Nanobody design against large ribosomal subunit protein bL21

Target, bL21: MYAIVNINGIQTQVTLDAVLEVPRLKGEPGQSLTFDQVLLVSKGDTVAIGQPYVKGASLTAEVVDHLRGPKLRIFKFKRRREYRRRRGHRDERTRLRVTAIQV

Starting nanobody (VHH): QWQLVESGGGLVQAGGSLRLSCTASGFTVSTYFVGWYRQTAGNEREWVAFIYASGLTVYADSVKGRFTISRDNAKNTVYLQMNSLKPEDTAVYYCAAAGYERRKLSWGQGTPVTVSS

Predicted starting complex, target first:
């Protein structure tokens, strides 16, 4: 069983107990978050497909922690795009542990 | 009865491109969900790209930026344009479709794609 869920603008495949890395979300470690933008739920040969979201479906996940991705050189973005190539900018990420997938 | 026929698979070198086609009969591709899956030996089929009736497209992380799903309603056909192919893209590619009520996916027969180093 898996679902495809839109989390913070990113379509993410999820399974129960999976740990996900998504763009930074508000939440304290240990806090449960609910996401209802479920695009698809697949169970074996059976699929529930949204238009675009599956009514009544949701993902519940617990915030594990917040972290920064690999350092990216994005700086002086108010200048020319060339400066952006040479300067670091960190992608903020949140790790979530999937605790439930409701359909 | 819904039928899906894939074509366009073959052997291609890494870095190359290939376009897969899925021609549907029994339903209109613009009205329903249509998607591409792929399968390697000994593994479950994994999703690759979906196109919804609304035109919304969704891609697996492993193919984002390289693959593009589209459709041609006049030909009742869904395409998968695969660019910058890698050996790990080697699989049998399947077209699948479903209605919006909870249903089994209807599958094509599959088209093999081999990406050589």
């Amino acid at each position: 069983m898996y679902a495809i869920v839109n989390i913070n603008g990113i379509q993410t495949q999820v399974t129960l107990d999976a740990v996900l890395e998504v763009p930074r979300l508000k939440g304290e470690p240990g806090q449960s978050l609910t996401f209802d933008q479920v695009l698809l739920v697949s169970k074996g040969d059976t699929v529930a497909i949204g238009q675009p979201y599956v009514k009544g479906a949701s993902l519940t996940a617990e915030v594990v922690d917040h972290l920064r991705g690999p350092k990216l050189r994005i700086f002086k973005f108010k200048r020319r795009r060339e400066y952006r190539r040479r300067r670091g900018h960190r992608d903020e990420r949140t790790r979530l542990r999937v605790t439930a997938i409701q359909v | 009865q819904w039928q899906l026929v894939e074509s366009g698979g073959g052997l291609v070198q890494a870095g190359g491109s290939l376009r897969l086609s899925c021609t549907a009969s029994g339903f209109t591709v613009s009205t329903y969900f249509v998607g591409w899956y792929r399968q390697t030996a000994g593994n479950e089929r994994e999703w690759v790209a979906f196109i919804y009736a609304s035109g919304l497209t969704v891609y697996a992380d492993s193919v984002k930026g390289r693959f593009t799903i589209s459709r041609d309603n006049a030909k009742n056909t869904v395409y998968l344009q695969m660019n910058s192919l890698k050996p790990e893209d080697t699989a049998v590619y399947y077209c699948a479709a479903a209605g919006y009520e909870r249903r089994k996916l209807s599958w094509g027969q599959g088209t093999p794609v081999t990406v050589s180093s």

The site lies mostly on the target's strands, with hydrophobic Ile4, Leu39, Leu40, Val47, Ala48 and Ile49 alongside Tyr2, Gln11, Gln13 and Thr46. Target Asp45 and Gln51 sit in loops. The nanobody meets this surface with all three CDRs and framework Trp47. Numbering is sequential along each chain and follows no antibody scheme.

All structures here are modeled, so read every effect on binding as a prediction. Each design is made from the current lead, initially the starting nanobody.

1. Y100D/R102G/L105Y is predicted to render the binder less potent at binding the target. In the lead's CDR3, Tyr100 rests on target Ile49 and Gln51, Leu105 covers target Val47, and Arg102 only grazes the surface. The variant cannot be placed reliably. Trading an aromatic ring for a charge beside Ile49 is one plausible cost.

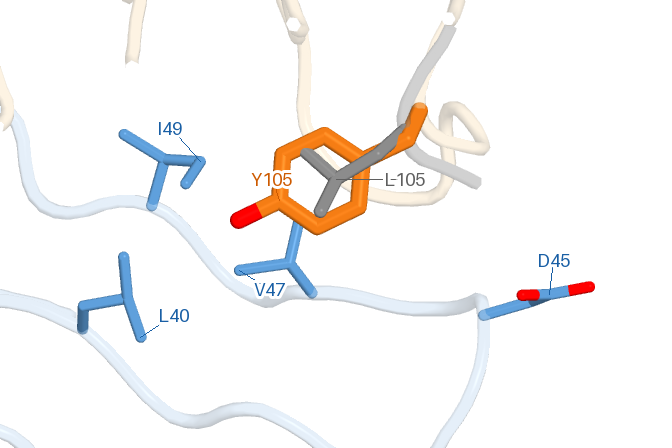
L105Y near target Leu40, Asp45, Val47 and Ile49, with the old side chain gray, the new one orange and target residues blue. These views use one predicted model apiece and draw its polar contacts as dashes; the text goes by what most predictions agree on, which may be fewer bonds.

2. Introducing R103H/L105T is expected to lower binding sharply. The lead's CDR3 Arg103 makes a backbone-to-backbone hydrogen bond with target Val47, which binder Leu105 also touches. The new contacts are uncertain. Histidine could in principle keep a backbone bond, so suspicion falls more on the shorter, more polar threonine.

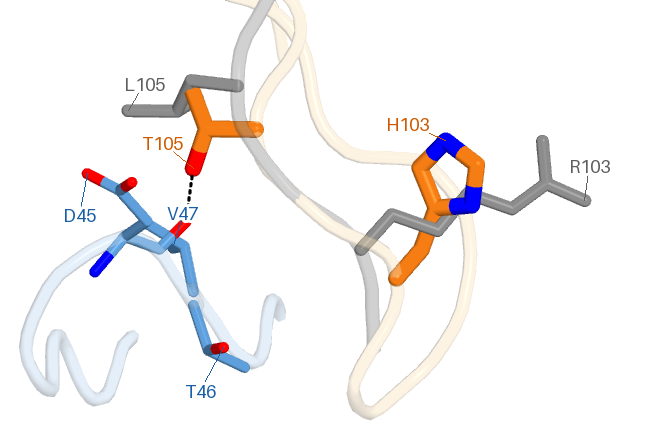
R103H/L105T beside target Asp45, Thr46 and Val47.

3. With R102M/K104N/L105Y introduced, predicted affinity falls. Binder Lys104, in CDR3, lies against target Asp45, and asparagine removes its positive charge. Tyrosine again replaces the leucine over target Val47. No dependable pose emerges, though the recurrence suggests that a large ring may fit poorly at 105.

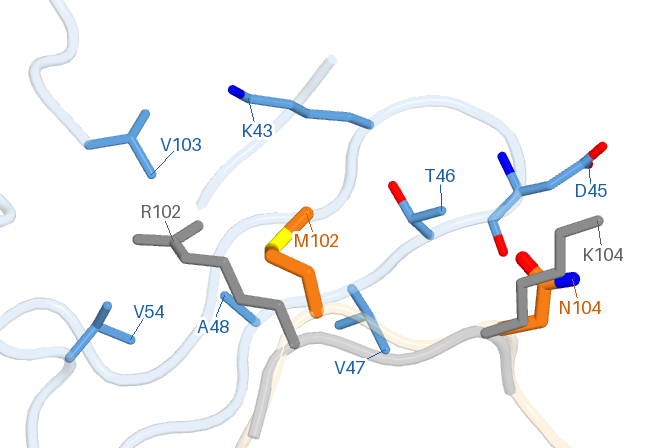
R102M/K104N with target Asp45, Thr46, Val47, Ala48 and Val103 among the residues drawn.

4. Between the current lead and the V58L/G99E/R102F variant, the better predicted binder is the variant. In CDR2, Val58 touches target Gln11, while the longer Leu58 also reaches Ile4 and Leu39. In CDR3, Phe102 replaces a glancing arginine, settles on target Thr46 and Ala48, and forms a backbone hydrogen bond with Val47. Binder Glu99 has no lasting contact, where glycine brushed target Ile49. Added hydrophobic contact may explain the gain, and all three mutations are carried forward.

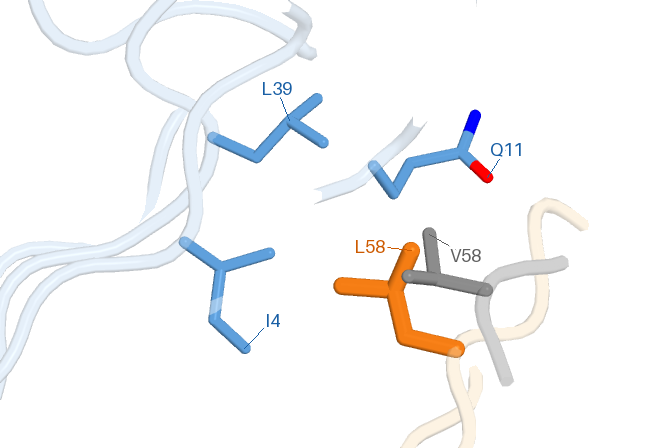
V58L with target Ile4, Gln11 and Leu39.

5. F50V/L58G/E99R renders the binder far less potent at binding in the prediction. The lead's CDR2 covers target Ile4 and Leu40 with Phe50, and Ile4, Gln11 and Leu39 with Leu58. The variant has no well-defined placement. Shrinking both side chains probably uncovers this hydrophobic patch, although the charge reversal at 99 may also contribute.

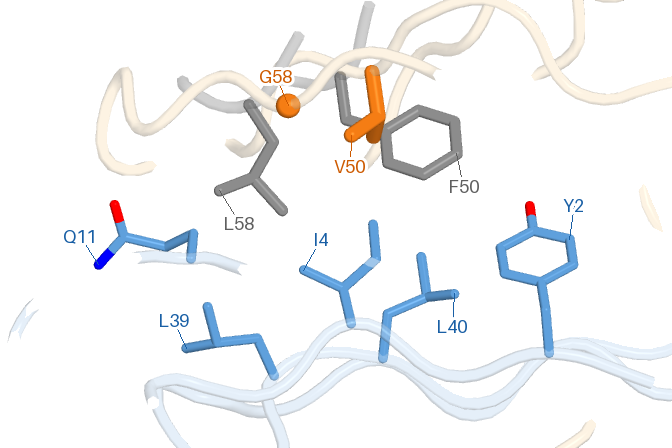
F50V/L58G with target Tyr2, Ile4, Gln11, Leu39 and Leu40.

6. Introducing E101N/R103E should leave predicted binding about intact. In CDR3, Asn101 skims target Val47, Ala48 and Ile49 much as glutamate does, and Glu103 keeps the backbone hydrogen bond to Val47. That bond needs no particular side chain, which may be why a reversed charge is tolerated. The current lead stays.

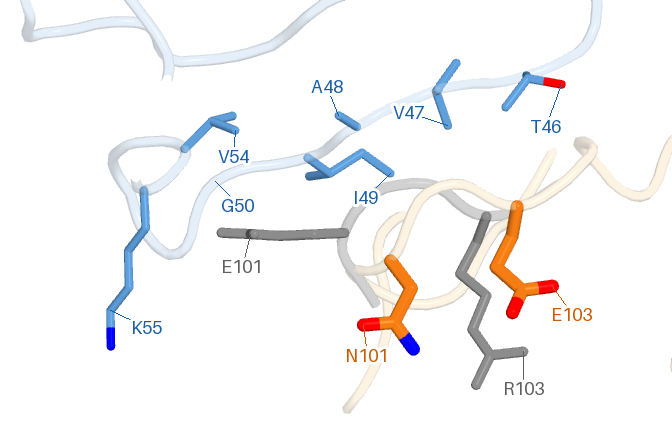
E101N/R103E near target Thr46 through Gly50, Val54 and Lys55.

7. With F33V/L56R introduced, computed affinity falls steeply. The lead's Phe33, in CDR1, lies across target Leu40 and Ile49, whereas its CDR2 Leu56 is at the fringe, near target Leu39 and Pro52. Modeling gives no trustworthy complex for the variant. Valine is probably too short to stand in for the ring, and arginine adds a charge near nonpolar residues.

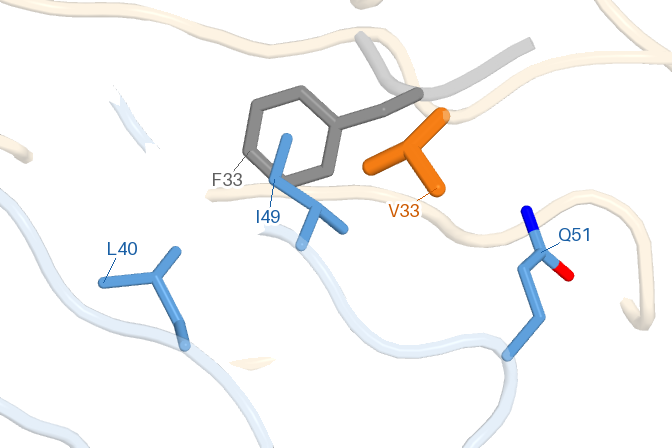
F33V with target Leu40, Ile49 and Gln51.

8. Of the current lead and the F33Y/A98F/E101I variant, the lead is by far the better predicted binder. Tyrosine adds a hydroxyl to the ring facing target Leu40 and Ile49. Phenylalanine adds bulk where CDR3 Ala98 just reaches target Val47 and Ile49. A buried polar group or crowding could be responsible, but the variant's geometry is unresolved.

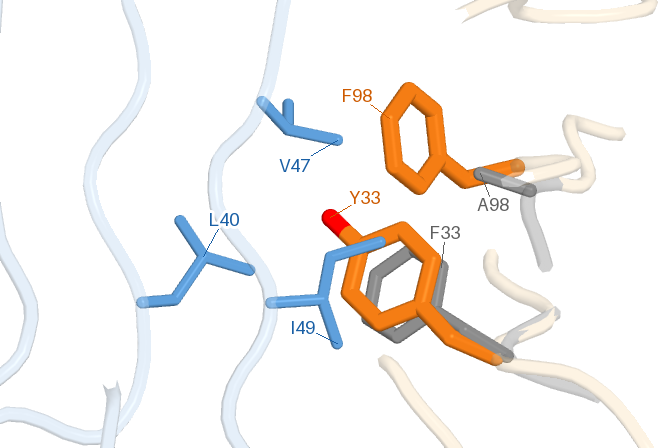
F33Y/A98F laid onto the earlier design's pose, with target Leu40, Val47 and Ile49.

9. F33W/E101W/R103W is predicted to make the binder much less potent at binding. Tryptophans replace the ring on target Leu40 and Ile49, a peripheral glutamate, and the arginine whose backbone pairs with target Val47. No convincing arrangement is found, perhaps because so much added bulk cannot fit along this part of the target.

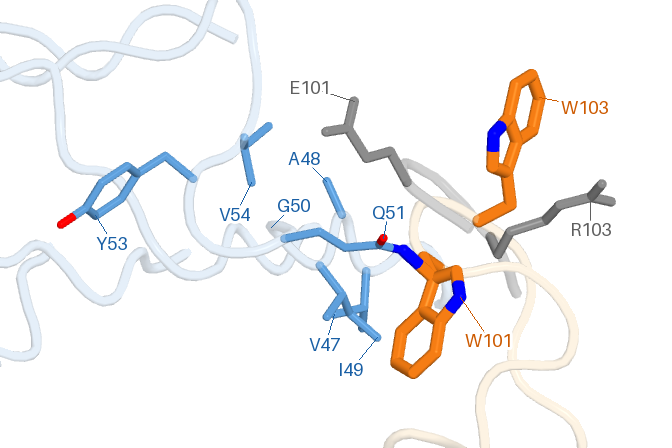
E101W/R103W near target Val47 through Gln51, Tyr53 and Val54.

10. Introducing F33L/Y52I/L105N is expected to lower binding greatly. Besides losing the Phe33 ring, the binder loses CDR2 Tyr52, which hydrogen-bonds to the backbone of target Leu39 and touches Ile49 and Gly50. Binder Leu105, which covers target Val47 and in this lead shares a backbone hydrogen bond with Asp45, becomes polar. With all three CDRs disturbed and no reliable pose, the loss cannot be apportioned.

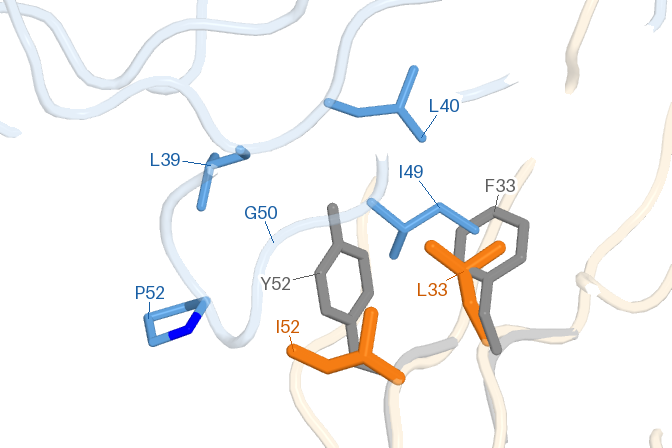
F33L/Y52I laid onto the earlier design's pose, with target Leu39, Leu40, Ile49, Gly50 and Pro52.

11. With L58D/L105D introduced, modeled affinity drops a long way. Both binder leucines face nonpolar target side chains, Ile4 and Leu39 for position 58 and Val47 for position 105. Where the aspartates end up is unclear, but stripping water from a carboxylate to bury it against such residues is likely to be costly.

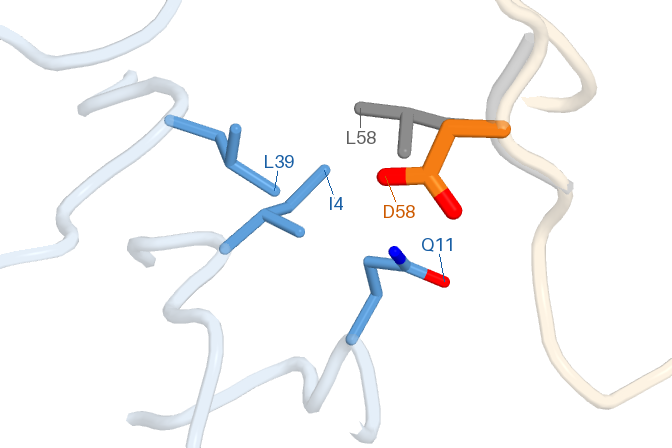
L58D laid onto the earlier design's pose, with target Ile4, Gln11 and Leu39.

12. Between the current lead and the Y52F/F102R variant, the better predicted binder is the variant. Binder Phe52 gives up the hydrogen bond to the backbone of target Leu39 and instead lies against that residue, still touching Ile49. Restored Arg102 has no persistent contact, losing those with target Thr46, Val47 and Ala48. A fully nonpolar ring may suit position 52, but the contacts alone do not explain the net gain. The new lead is Y52F/V58L/G99E relative to the start.

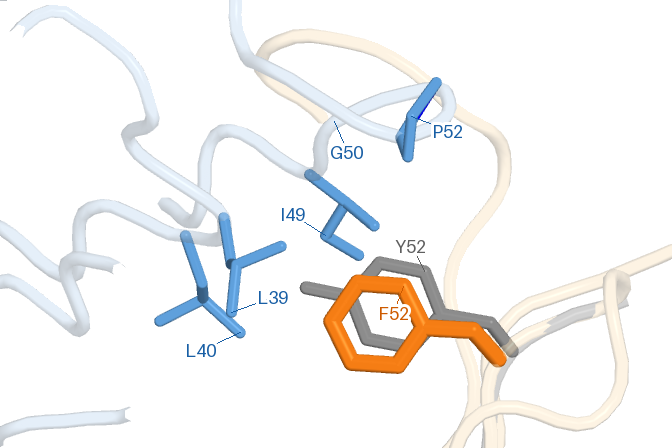
Y52F with target Leu39, Leu40, Ile49, Gly50 and Pro52.

13. F52L/L58V leaves the binder about as potent at binding as before, according to the prediction. The pose changes, however. Binder position 52 moves from target Leu39 and Ile49 to Ile4, and position 58 moves from Ile4, Gln11 and Leu39 to Leu40. The tie therefore does not show that leucine can do the ring's job in the same pose. The current lead is kept.

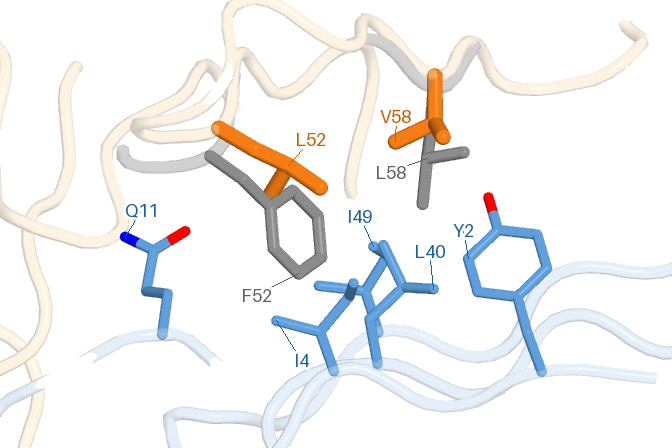
F52L/L58V, with the old binder laid onto the new pose, near target Tyr2, Ile4, Gln11, Leu40 and Ile49.

14. Introducing F33Y/F52Y is predicted to lower binding severely. It adds only a hydroxyl to each of the rings covering target Leu39, Leu40 and Ile49, yet the complex no longer models reliably. Earlier leads accommodate Tyr52, so Tyr33 is the likelier cause, though it is not tested alone.

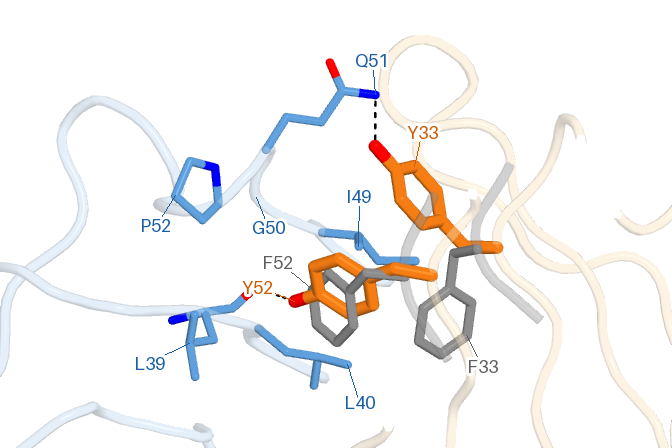
F33Y/F52Y with target Leu39, Leu40 and Ile49 through Pro52.

15. With F33P/R103K introduced, predicted affinity falls heavily. Lysine is a conservative change at a binder position that holds target Val47 through its backbone. Proline removes the ring from target Leu40 and Ile49 and restricts the CDR1 backbone. It seems the more damaging change, although there is no secure structure to confirm this.

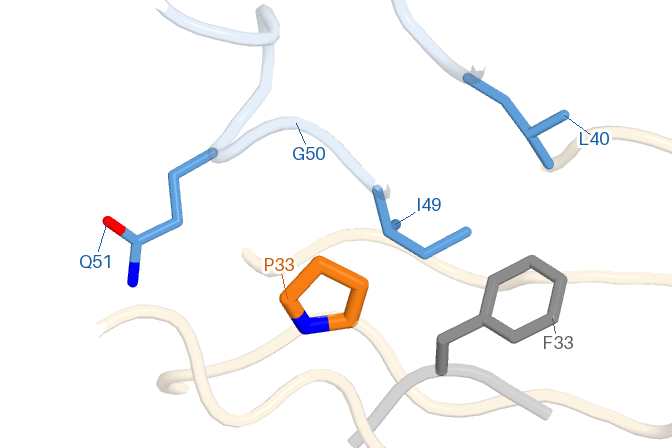
F33P with target Leu40, Ile49, Gly50 and Gln51.

16. Of the current lead and the F50M/F52V/E101K variant, the lead is expected to bind far better. Its Phe50 and Phe52 together cover target Ile4, Leu39, Leu40 and Ile49, while its Glu101 makes no stable contact. The variant's placement is uncertain. Methionine and valine are both hydrophobic, which suggests that side-chain size and shape also matter here.

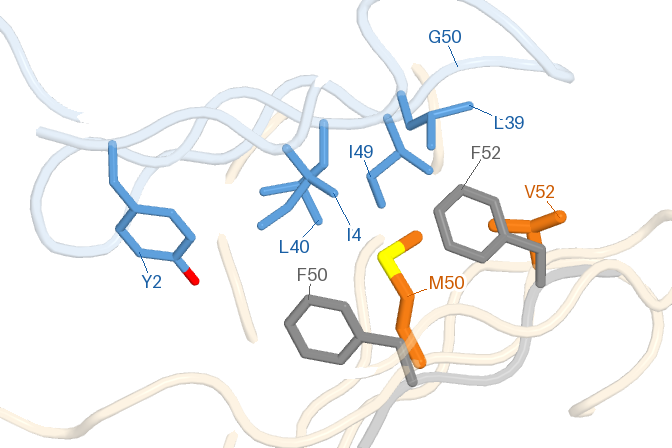
F50M/F52V with target Tyr2, Ile4, Leu39, Leu40, Ile49 and Gly50.

17. L58V/K104L is predicted to render the binder more potent at binding. Binder Val58 keeps target Ile4 and Gln11 but lets go of Leu39. Binder Leu104 only brushes target Asp45, as lysine does in the lead, and now also Val47. Elsewhere, binder Leu56 gains contact with target Gln11, and binder Ala98 with target Ile49. The mutated residues' own contacts explain little, so the benefit may come from a small resettling of the interface. Both mutations are kept.

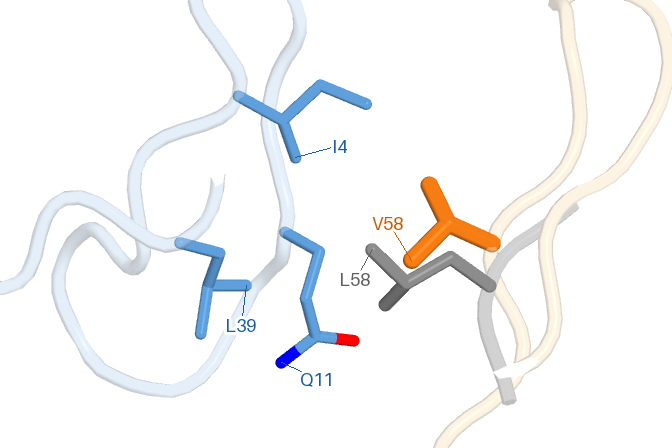
L58V with target Ile4, Gln11 and Leu39.

The best design overall is design 17: QWQLVESGGGLVQAGGSLRLSCTASGFTVSTYFVGWYRQTAGNEREWVAFIFASGLTVYADSVKGRFTISRDNAKNTVYLQMNSLKPEDTAVYYCAAAEYERRLLSWGQGTPVTVSS

It differs from the start by Y52F/G99E/K104L, since positions 58 and 102 have reverted. It is predicted to bind far better than the starting nanobody, and its interface is modeled with confidence.

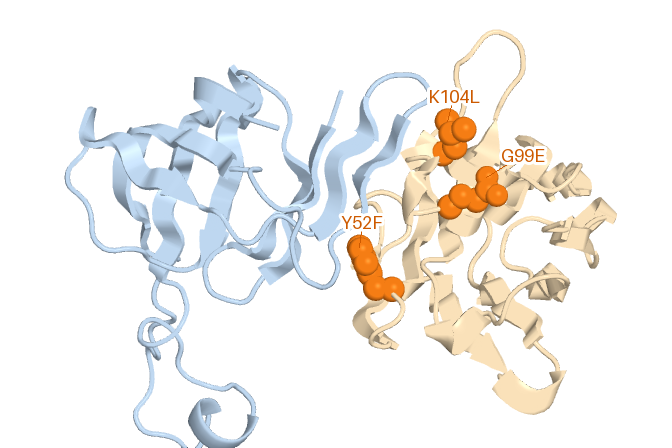
The final complex, with the target pale blue, the binder pale orange and side chains that differ from the start as orange spheres.

The predictions favor a binder that covers the target's hydrophobic strands with aromatic rings. Binder Phe33 sits on target Leu40 and Ile49, Phe50 on Ile4 and Leu40, and Phe52 on Leu39, Leu40 and Ile49. Binder Trp47, never mutated, meets target Tyr2 and Ile4 and hydrogen-bonds to Gln13, while binder Tyr100 covers target Ile49 and Gln51.

Around the rings, the favored designs carry aliphatic side chains: Leu56, valine or leucine at 58, small Ala98, and Leu105 over target Val47. Position 103 bonds through its backbone and appears to accept either arginine or glutamate. Positions 99, 101, 102 and 104 make little direct contact in the final model.

Because mutations always come in groups, the cautions are inferences. The predictions argue most strongly against replacing Phe33, even with tyrosine, as every design that does so fares far worse. They also disfavor giving up the Phe50 ring, placing glycine or aspartate at 58, and putting tyrosine or a small polar or charged residue at 105.